Q: The target is a 2Fe-2S ferredoxin-type domain-containing protein from Betaproteobacteria, and the binder is an antibody Fv, numbered sequentially along each chain.

Target: MSETAPQPVFRVTLLPGGETFDCAADQPLMLAGLAAGVALPWSCRNGTCRTCISQLLQGRIEHNIPWPGLSAEEKAQGWVLPCVACPRSDVTLQCV

Starting design: VH: EVQLVQSGAEVKKPGESLKISCKGSGYEFTEYRIGWVRQMPGKGLEWMGDIDTLIGVPTYSEKFKVQVTISADKSISTAYLQWSSLKASDTAMYYCARDLRLEEGEVISVYGYWGQGTLVTVSS VL: DIVMTQTPLSLSVTPGQPASISCRSSQSLLLTDGESILHWYLQKPGQSPQLLIYKASNRASGVPDRFSGSGSGTDFTLKISRVEAEDVGVYYCSQSKQLPPTFGQGTKVEIK

Backbone model:
Amino acid sequence: MSETAPQPVFRVTLLPGGETFDCAADQPLMLAGLAAGVALPWSCRNGTCRTCISQLLQGRIEHNIPWPGLSAEEKAQGWVLPCVACPRSDVTLQCV
Amino acid sequence: EVQLVQSGAEVKKPGESLKISCKGSGYEFTEYRIGWVRQMPGKGLEWMGDIDTLIGVPTYSEKFKVQVTISADKSISTAYLQWSSLKASDTAMYYCARDLRLEEGEVISVYGYWGQGTLVTVSS
Amino acid sequence: DIVMTQTPLSLSVTPGQPASISCRSSQSLLLTDGESILHWYLQKPGQSPQLLIYKASNRASGVPDRFSGSGSGTDFTLKISRVEAEDVGVYYCSQSKQLPPTFGQGTKVEIK
């Protein structure tokens, strides 16, 4: 059964506050942060409204939708939408 | 054709301010982060911080975050490193460097392009 | 911070002979996809650093194939198959798996 394989769990660090929480590889960062009691902007779930926009300072993520609401320049600079972004490594994010 | 050109060497006294520059050319400036790396005389390399050149949001090493300000002016494709009050211990070579974007959704600080360095000498 | 330790700190090599530099990290640099976030730079005398190898084994653009990187996790090696006069300088390993990125102490390579 493929569902018996554990998902990797990564440590997420938020700057500037320094708060941390764990996030499974198949879990959006916003959901894991909310479950850990971390305050993030949460007004959008589909990646189009940008209120959750955050800067990836270190690490790797993958958005779980094909068209996240980010410009090409924002993607190039590492901007992410935690409501639809799943971690692929430990990550450091900065809320703006 | 990617180039990072830094401002010239500086000789300063303790307590003076200083702002050094790093101008990027040959690429779209707002698509890449610029990092700053210190090399004290006869020593190795130390990451000081970097900056998101699109919005101008810096990230600092804890060692340096109170000591320097990192900024950018995207209208002239230039990043800056700035001290409000220099100390003799700030004597060093300072490099700017542009990160190497490898994959979408990945930020790692790997520097494929480097400025020529700015020597800062602080002595009475 | 992840501490990067290089050995040796100094290396004197006869031209045309191989050279090998080790780098050890205080924590694993391995990601779940099998990549290690470890890089090698060369600083030639009087020059800025230049990237040689990224993610343990990938040569940067324009780097000769006599340079190769290997290793995973905490233990990494840079090899130069045949050292040339232009290869002199200080070699640094660096991790960027986590902030802050950190560098090894450097290995000075000289021609005998």

How does this design sit on the target?

A: Every structure and binding effect here is a computed prediction, presumably a reasonable guess, and none is measured. Heavy-chain CDR-H1 and CDR-H2 meet the target's helix at E73 to Q77 and nearby W79. CDR-H3 runs along target residues L56 to I61. The light chain helps surround target R60 with acidic side chains.

Q: The first trial is heavy-chain R33Y, in CDR-H1, where arginine only grazes target Q55, L56, L57 and Q77. Is the variant predicted to bind more tightly than the start?

A: No, less tightly, so the start remains the incumbent, the best design so far. The variant has no reliable pose, so contacts cannot explain why.

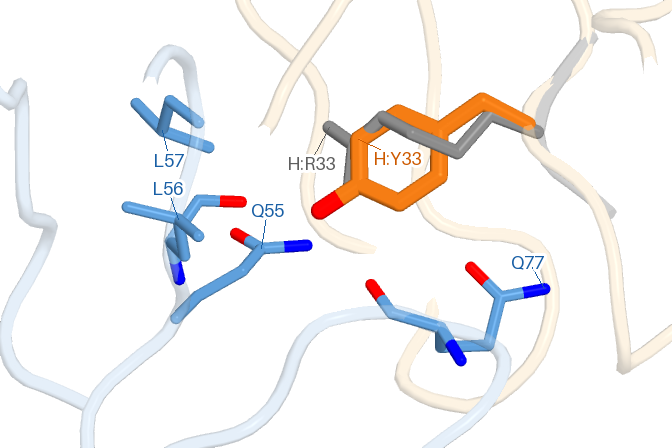
Heavy-chain R33Y overlaid on the earlier pose, with the old side chain gray, the new one orange, and target Q55, L56, L57 and Q77 blue. The close-ups each come from a single predicted structure, whose polar contacts are dashed; only those that persist from model to model count as bonds in the text.

Q: In CDR-H3, heavy-chain V107 rests against target L56, L57 and Q58, with backbone hydrogen bonds to Q58 and G59. What is the verdict on V107S: tighter, looser or the same predicted binding?

A: Looser. Its placement is uncertain, but serine probably offers too little nonpolar surface for this leucine-lined patch.

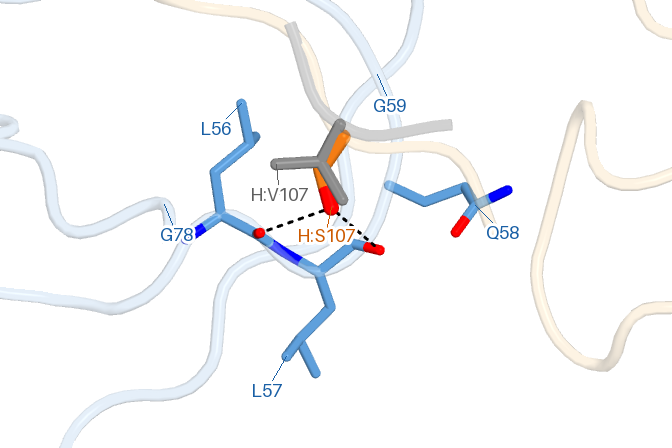
Heavy-chain V107S with target L56, L57, Q58 and G59.

Q: Light-chain K97, in CDR-L3, just brushes target Q58. Give me a call on K97F: keep, cut or indifferent?

A: Cut; predicted binding worsens. No dependable pose emerges, and so faint an original contact does not explain the loss.

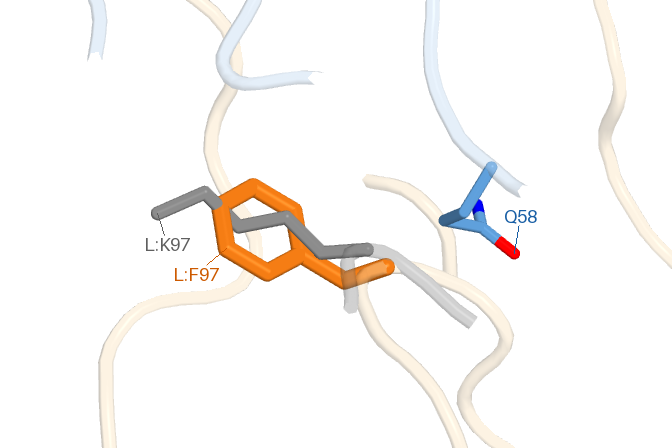
Light-chain K97F with target Q58.

Q: Light-chain L31, in CDR-L1, leans on target S89. Is L31H expected to damage binding?

A: It is; modelled binding suffers. The more polar histidine may replace leucine's packing poorly, though there is no trustworthy pose to confirm that.

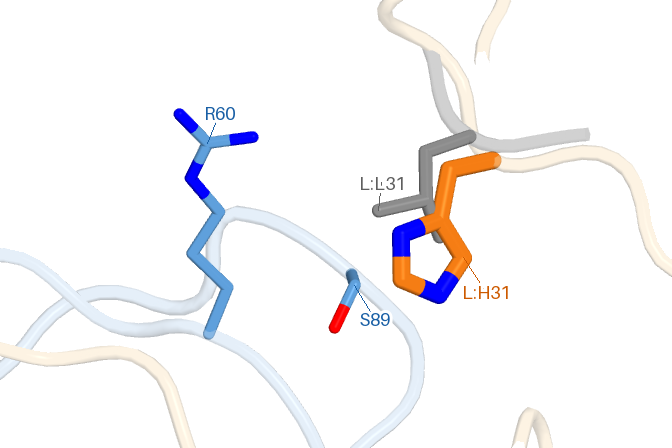
Light-chain L31H with target R60 and S89.

Q: Light-chain S96, in CDR-L3, has a backbone hydrogen bond to target Q58. Is S96R predicted to bind more tightly than the incumbent?

A: No, less tightly. The new contacts are uncertain. Arginine may simply be too large for a position so close to the target.

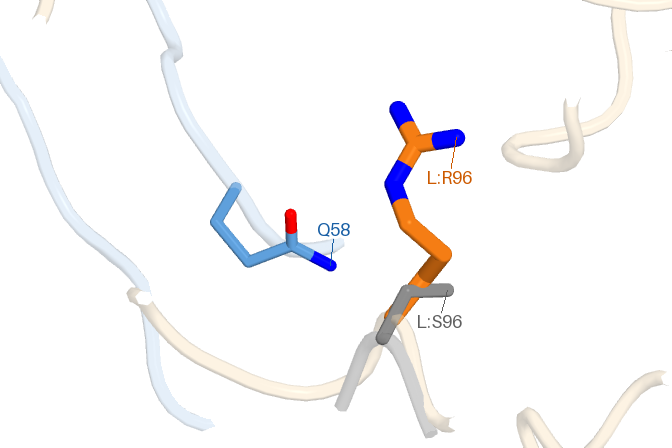
Light-chain S96R overlaid on the earlier pose, with target Q58.

Q: Heavy-chain E28, in CDR-H1, sits near the like charge of target E73. What is the verdict on E28K?

A: Tighter, by prediction, and it becomes the incumbent. Lysine lies against target E73 and forms a salt bridge, while heavy-chain T53 gains a backbone hydrogen bond to target Q77. Turning repulsion into attraction at this acidic end of the helix is the likely benefit.

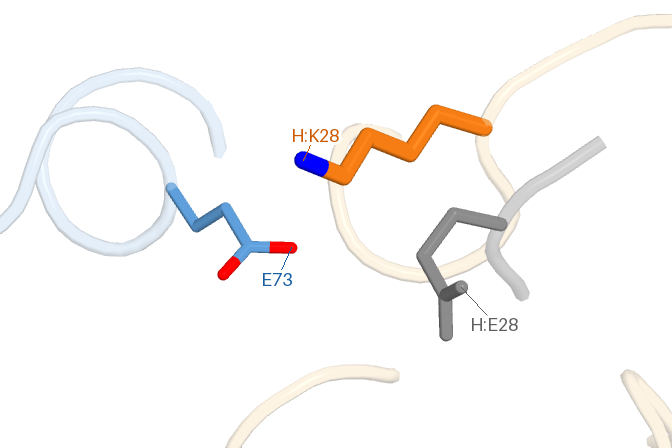
Heavy-chain E28K with target E73.

Q: In the incumbent's CDR-H2, heavy-chain D52 contacts target Q77 and W79 and hydrogen-bonds to W79. Keep, cut or indifferent for D52I?

A: Cut; computed binding worsens. Isoleucine touches target Q55 and Q77 but loses W79. Heavy-chain R33 gains a hydrogen bond to the target's L56 backbone, apparently too little to make up for the one that a nonpolar side chain cannot form.

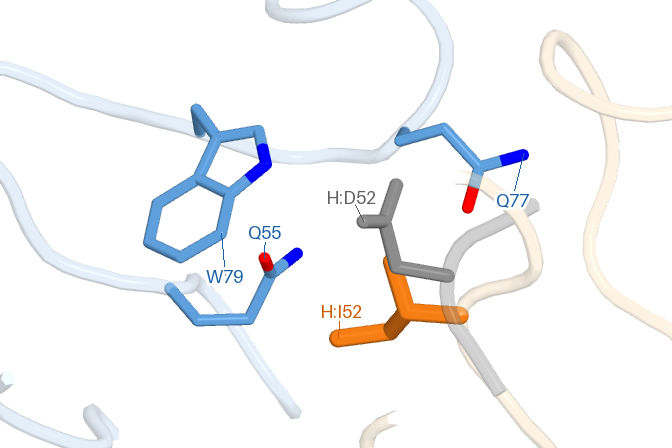
Heavy-chain D52I with target Q55, Q77 and W79.

Q: Heavy-chain I108, in CDR-H3, scarcely reaches target Q58. Does I108Y damage predicted binding?

A: It doesn't; predicted binding improves, and the mutation joins heavy-chain E28K in the incumbent. Tyrosine lies against target G59 and R60 and hydrogen-bonds to S89. Its ring probably spans a gap that isoleucine leaves open, bringing the hydroxyl to a polar partner.

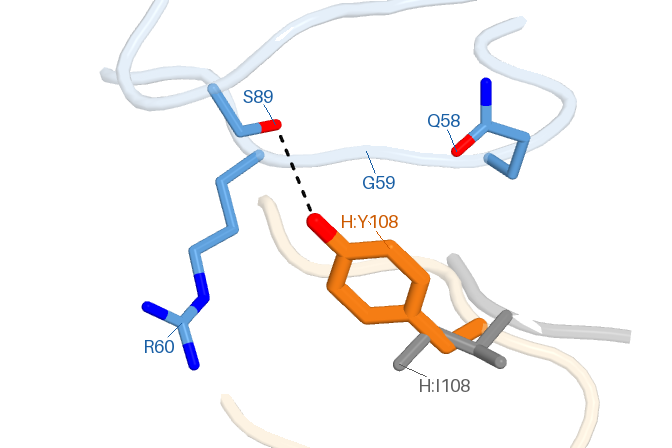
Heavy-chain I108Y with target Q58, G59, R60 and S89.

Q: Heavy-chain R33 now hydrogen-bonds to the backbone of target L56 and L57. Is R33A expected to bind more tightly than the incumbent?

A: No, less tightly. Alanine only skims target Q77, and heavy-chain Y32 and L54 lose contacts with that residue, although light-chain K97 gains a backbone hydrogen bond to target Q58. Arginine's reach and its ability to donate hydrogen bonds to backbone carbonyls seem to matter.

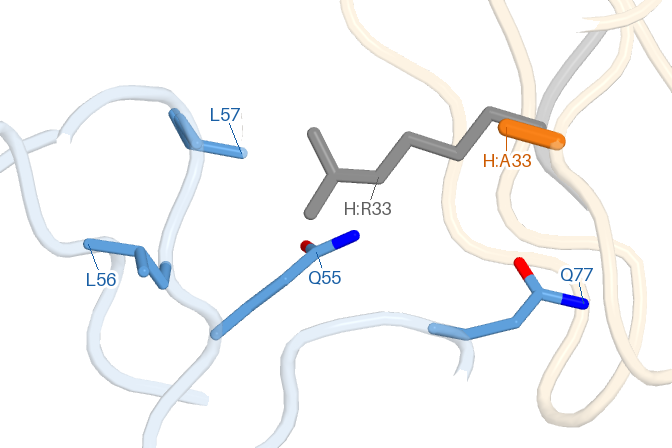
Heavy-chain R33A with target Q55, L56, L57 and Q77.

Q: Heavy-chain D52 still touches target Q77 and hydrogen-bonds to W79. Tighter, looser or the same for D52W?

A: Looser, in the prediction. Tryptophan meets target Q55, Q77 and G78 but not W79. Light-chain K97 again gains its bond, but heavy-chain Y32 and T53 lose hydrogen bonds to target Q77, and heavy-chain L54 leaves target E73. The bulky ring probably unsettles its neighbours.

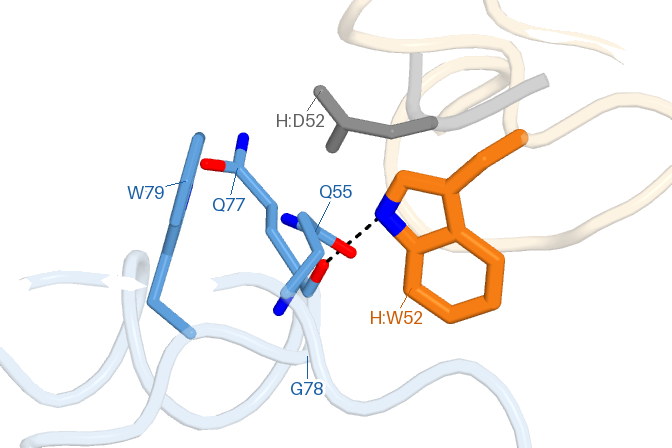
Heavy-chain D52W with target Q55, Q77, G78 and W79.

Q: Heavy-chain V107 sits against target L56, L57 and Q58 and pairs backbones with G59. What is the call on V107T?

A: Cut; modelled binding worsens. Threonine keeps those contacts and adds a hydrogen bond to the target's L56 backbone, while heavy-chain L54 picks up target W79. Contacts alone do not explain the result. Stripping water from a hydroxyl may cost more than the bond repays, which would also fit serine.

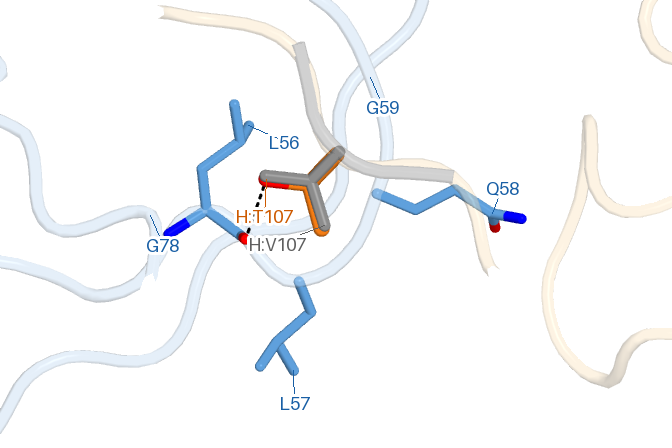
Heavy-chain V107T with target L56, L57, Q58 and G59.

Q: Heavy-chain R33V replaces the arginine bonded to the backbone of target L56 and L57. Does it harm predicted binding?

A: It does, and badly. The variant cannot be placed with confidence, but valine's short, nonpolar side chain cannot make those bonds, which probably contributes.

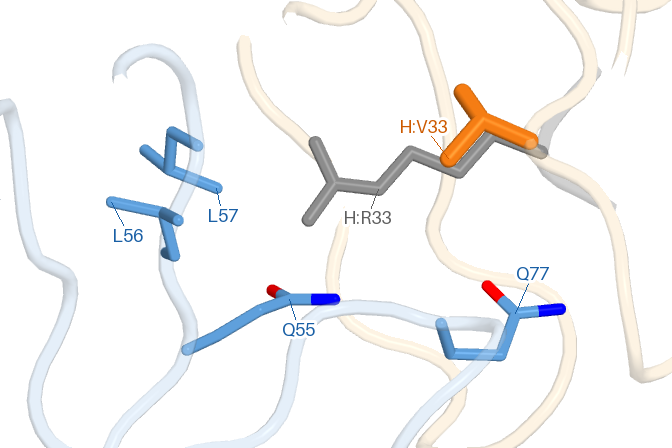
Heavy-chain R33V overlaid on the earlier pose, with target Q55, L56, L57 and Q77.

Q: Heavy-chain G105, in CDR-H3, shares a backbone-to-backbone hydrogen bond with target I61. Is G105A predicted to bind more tightly than the incumbent?

A: No, far less tightly. The bond survives, alanine touches target I61, and heavy-chain E104 gains packing against target K75, so the contacts do not account for it. The loop may need a backbone shape that glycine adopts more easily.

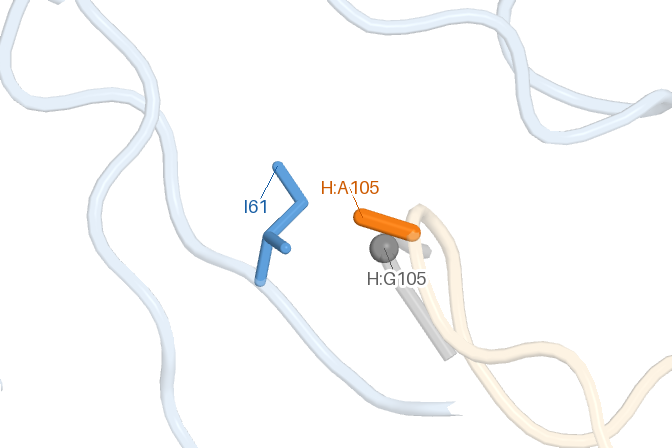
Heavy-chain G105A with target I61.

Q: What is the verdict on heavy-chain D52N, which puts a neutral amide where aspartate meets target Q77 and W79?

A: Looser, as modelled. Asparagine contacts target Q55, Q77 and W79 but hydrogen-bonds to Q77 instead of W79. Light-chain K97 also gains its bond to target Q58. All three replacements lose the hydrogen bond to target W79, suggesting that this bond, or the charge itself, is aspartate's advantage.

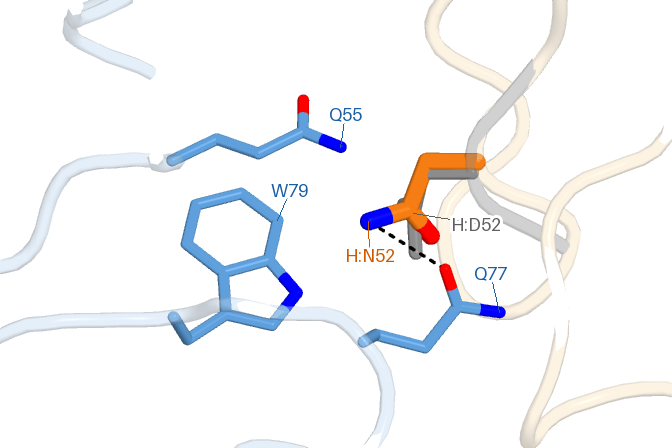
Heavy-chain D52N with target Q55, Q77 and W79.

Q: Heavy-chain I55, in CDR-H2, rests on target W79. Keep, cut or indifferent for I55Y?

A: Keep; predicted binding improves, and the incumbent takes on this mutation. Tyrosine stays against target W79 while also touching and hydrogen-bonding to E74. A ring tipped with a hydroxyl probably suits a spot where aromatic and acidic residues adjoin.

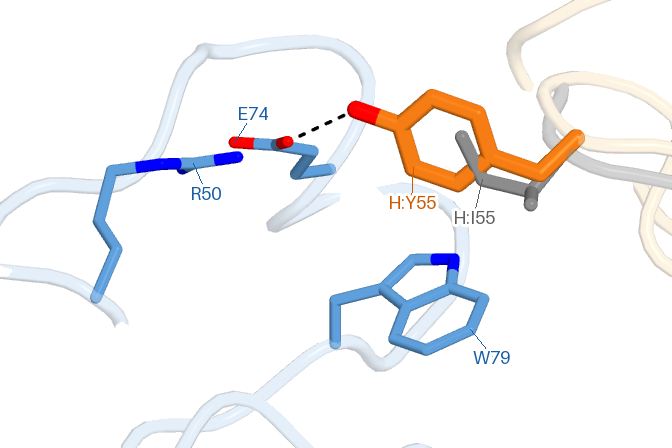
Heavy-chain I55Y with target R50, E74 and W79.

Q: Heavy-chain R33 now hydrogen-bonds to the backbone of target L56, L57 and Q77. Is R33P expected to damage binding?

A: It is; computed binding suffers. Proline makes only glancing contact with target Q77, although heavy-chain T53 gains a backbone hydrogen bond there. As with the other replacements, losing arginine's long, polar reach is the likely cause.

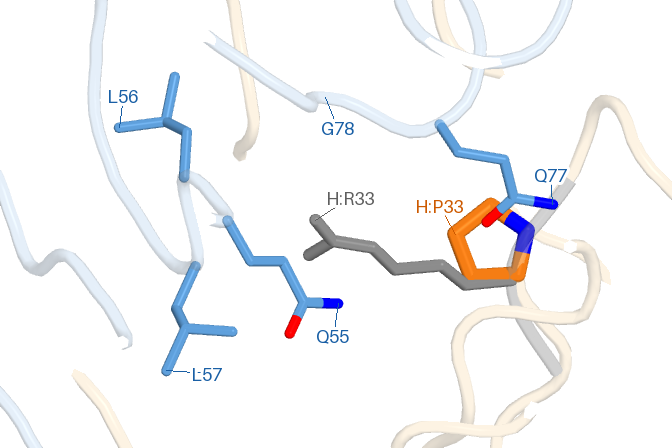
Heavy-chain R33P with target Q55, L56, L57, Q77 and G78.

Q: Which design is best overall?

A: Heavy-chain E28K/I55Y/I108Y, with the light chain unchanged. It is predicted to bind far better than the start, and its interface is modelled with confidence.

Final design: VH: EVQLVQSGAEVKKPGESLKISCKGSGYKFTEYRIGWVRQMPGKGLEWMGDIDTLYGVPTYSEKFKVQVTISADKSISTAYLQWSSLKASDTAMYYCARDLRLEEGEVYSVYGYWGQGTLVTVSS VL: DIVMTQTPLSLSVTPGQPASISCRSSQSLLLTDGESILHWYLQKPGQSPQLLIYKASNRASGVPDRFSGSGSGTDFTLKISRVEAEDVGVYYCSQSKQLPPTFGQGTKVEIK

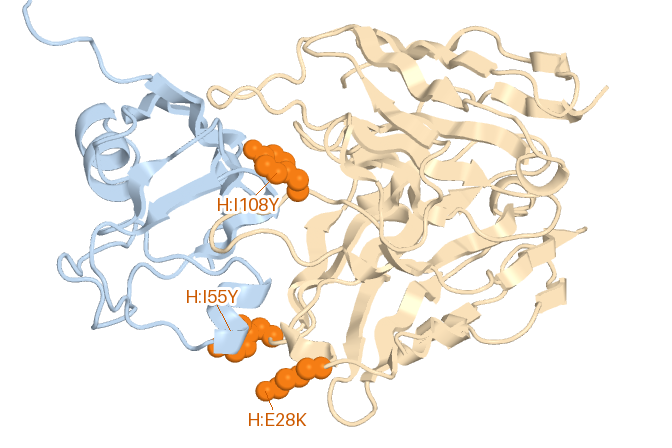
The whole final complex, with the target pale blue, the binder pale orange and the heavy-chain E28K/I55Y/I108Y side chains as orange spheres.

Q: What does this target want from a binder?

A: Around the helix, the predictions favor a positive charge at heavy-chain 28 facing target E73, tyrosine at heavy-chain 55 spanning target E74 and W79, and aspartate at heavy-chain 52 bonding to target W79. Arginine at heavy-chain 33 ties into the target's backbone at L56, L57 and Q77.

In CDR-H3 they favor glycine at heavy-chain 105, nonpolar valine at 107 and tyrosine at 108, which reaches target R60 and S89. Heavy-chain E106 and light-chain D33 and E35 form salt bridges with target R60, though no trial tests them.

They argue against an acid at heavy-chain 28, a small polar residue at heavy-chain 107, and replacing heavy-chain R33, D52 or G105. Light-chain L31, S96 and K97 each fare better than the one alternative tried. Similar size or extra contacts do not guarantee a gain: the favored mutations correct a charge mismatch or extend a side chain to a polar partner.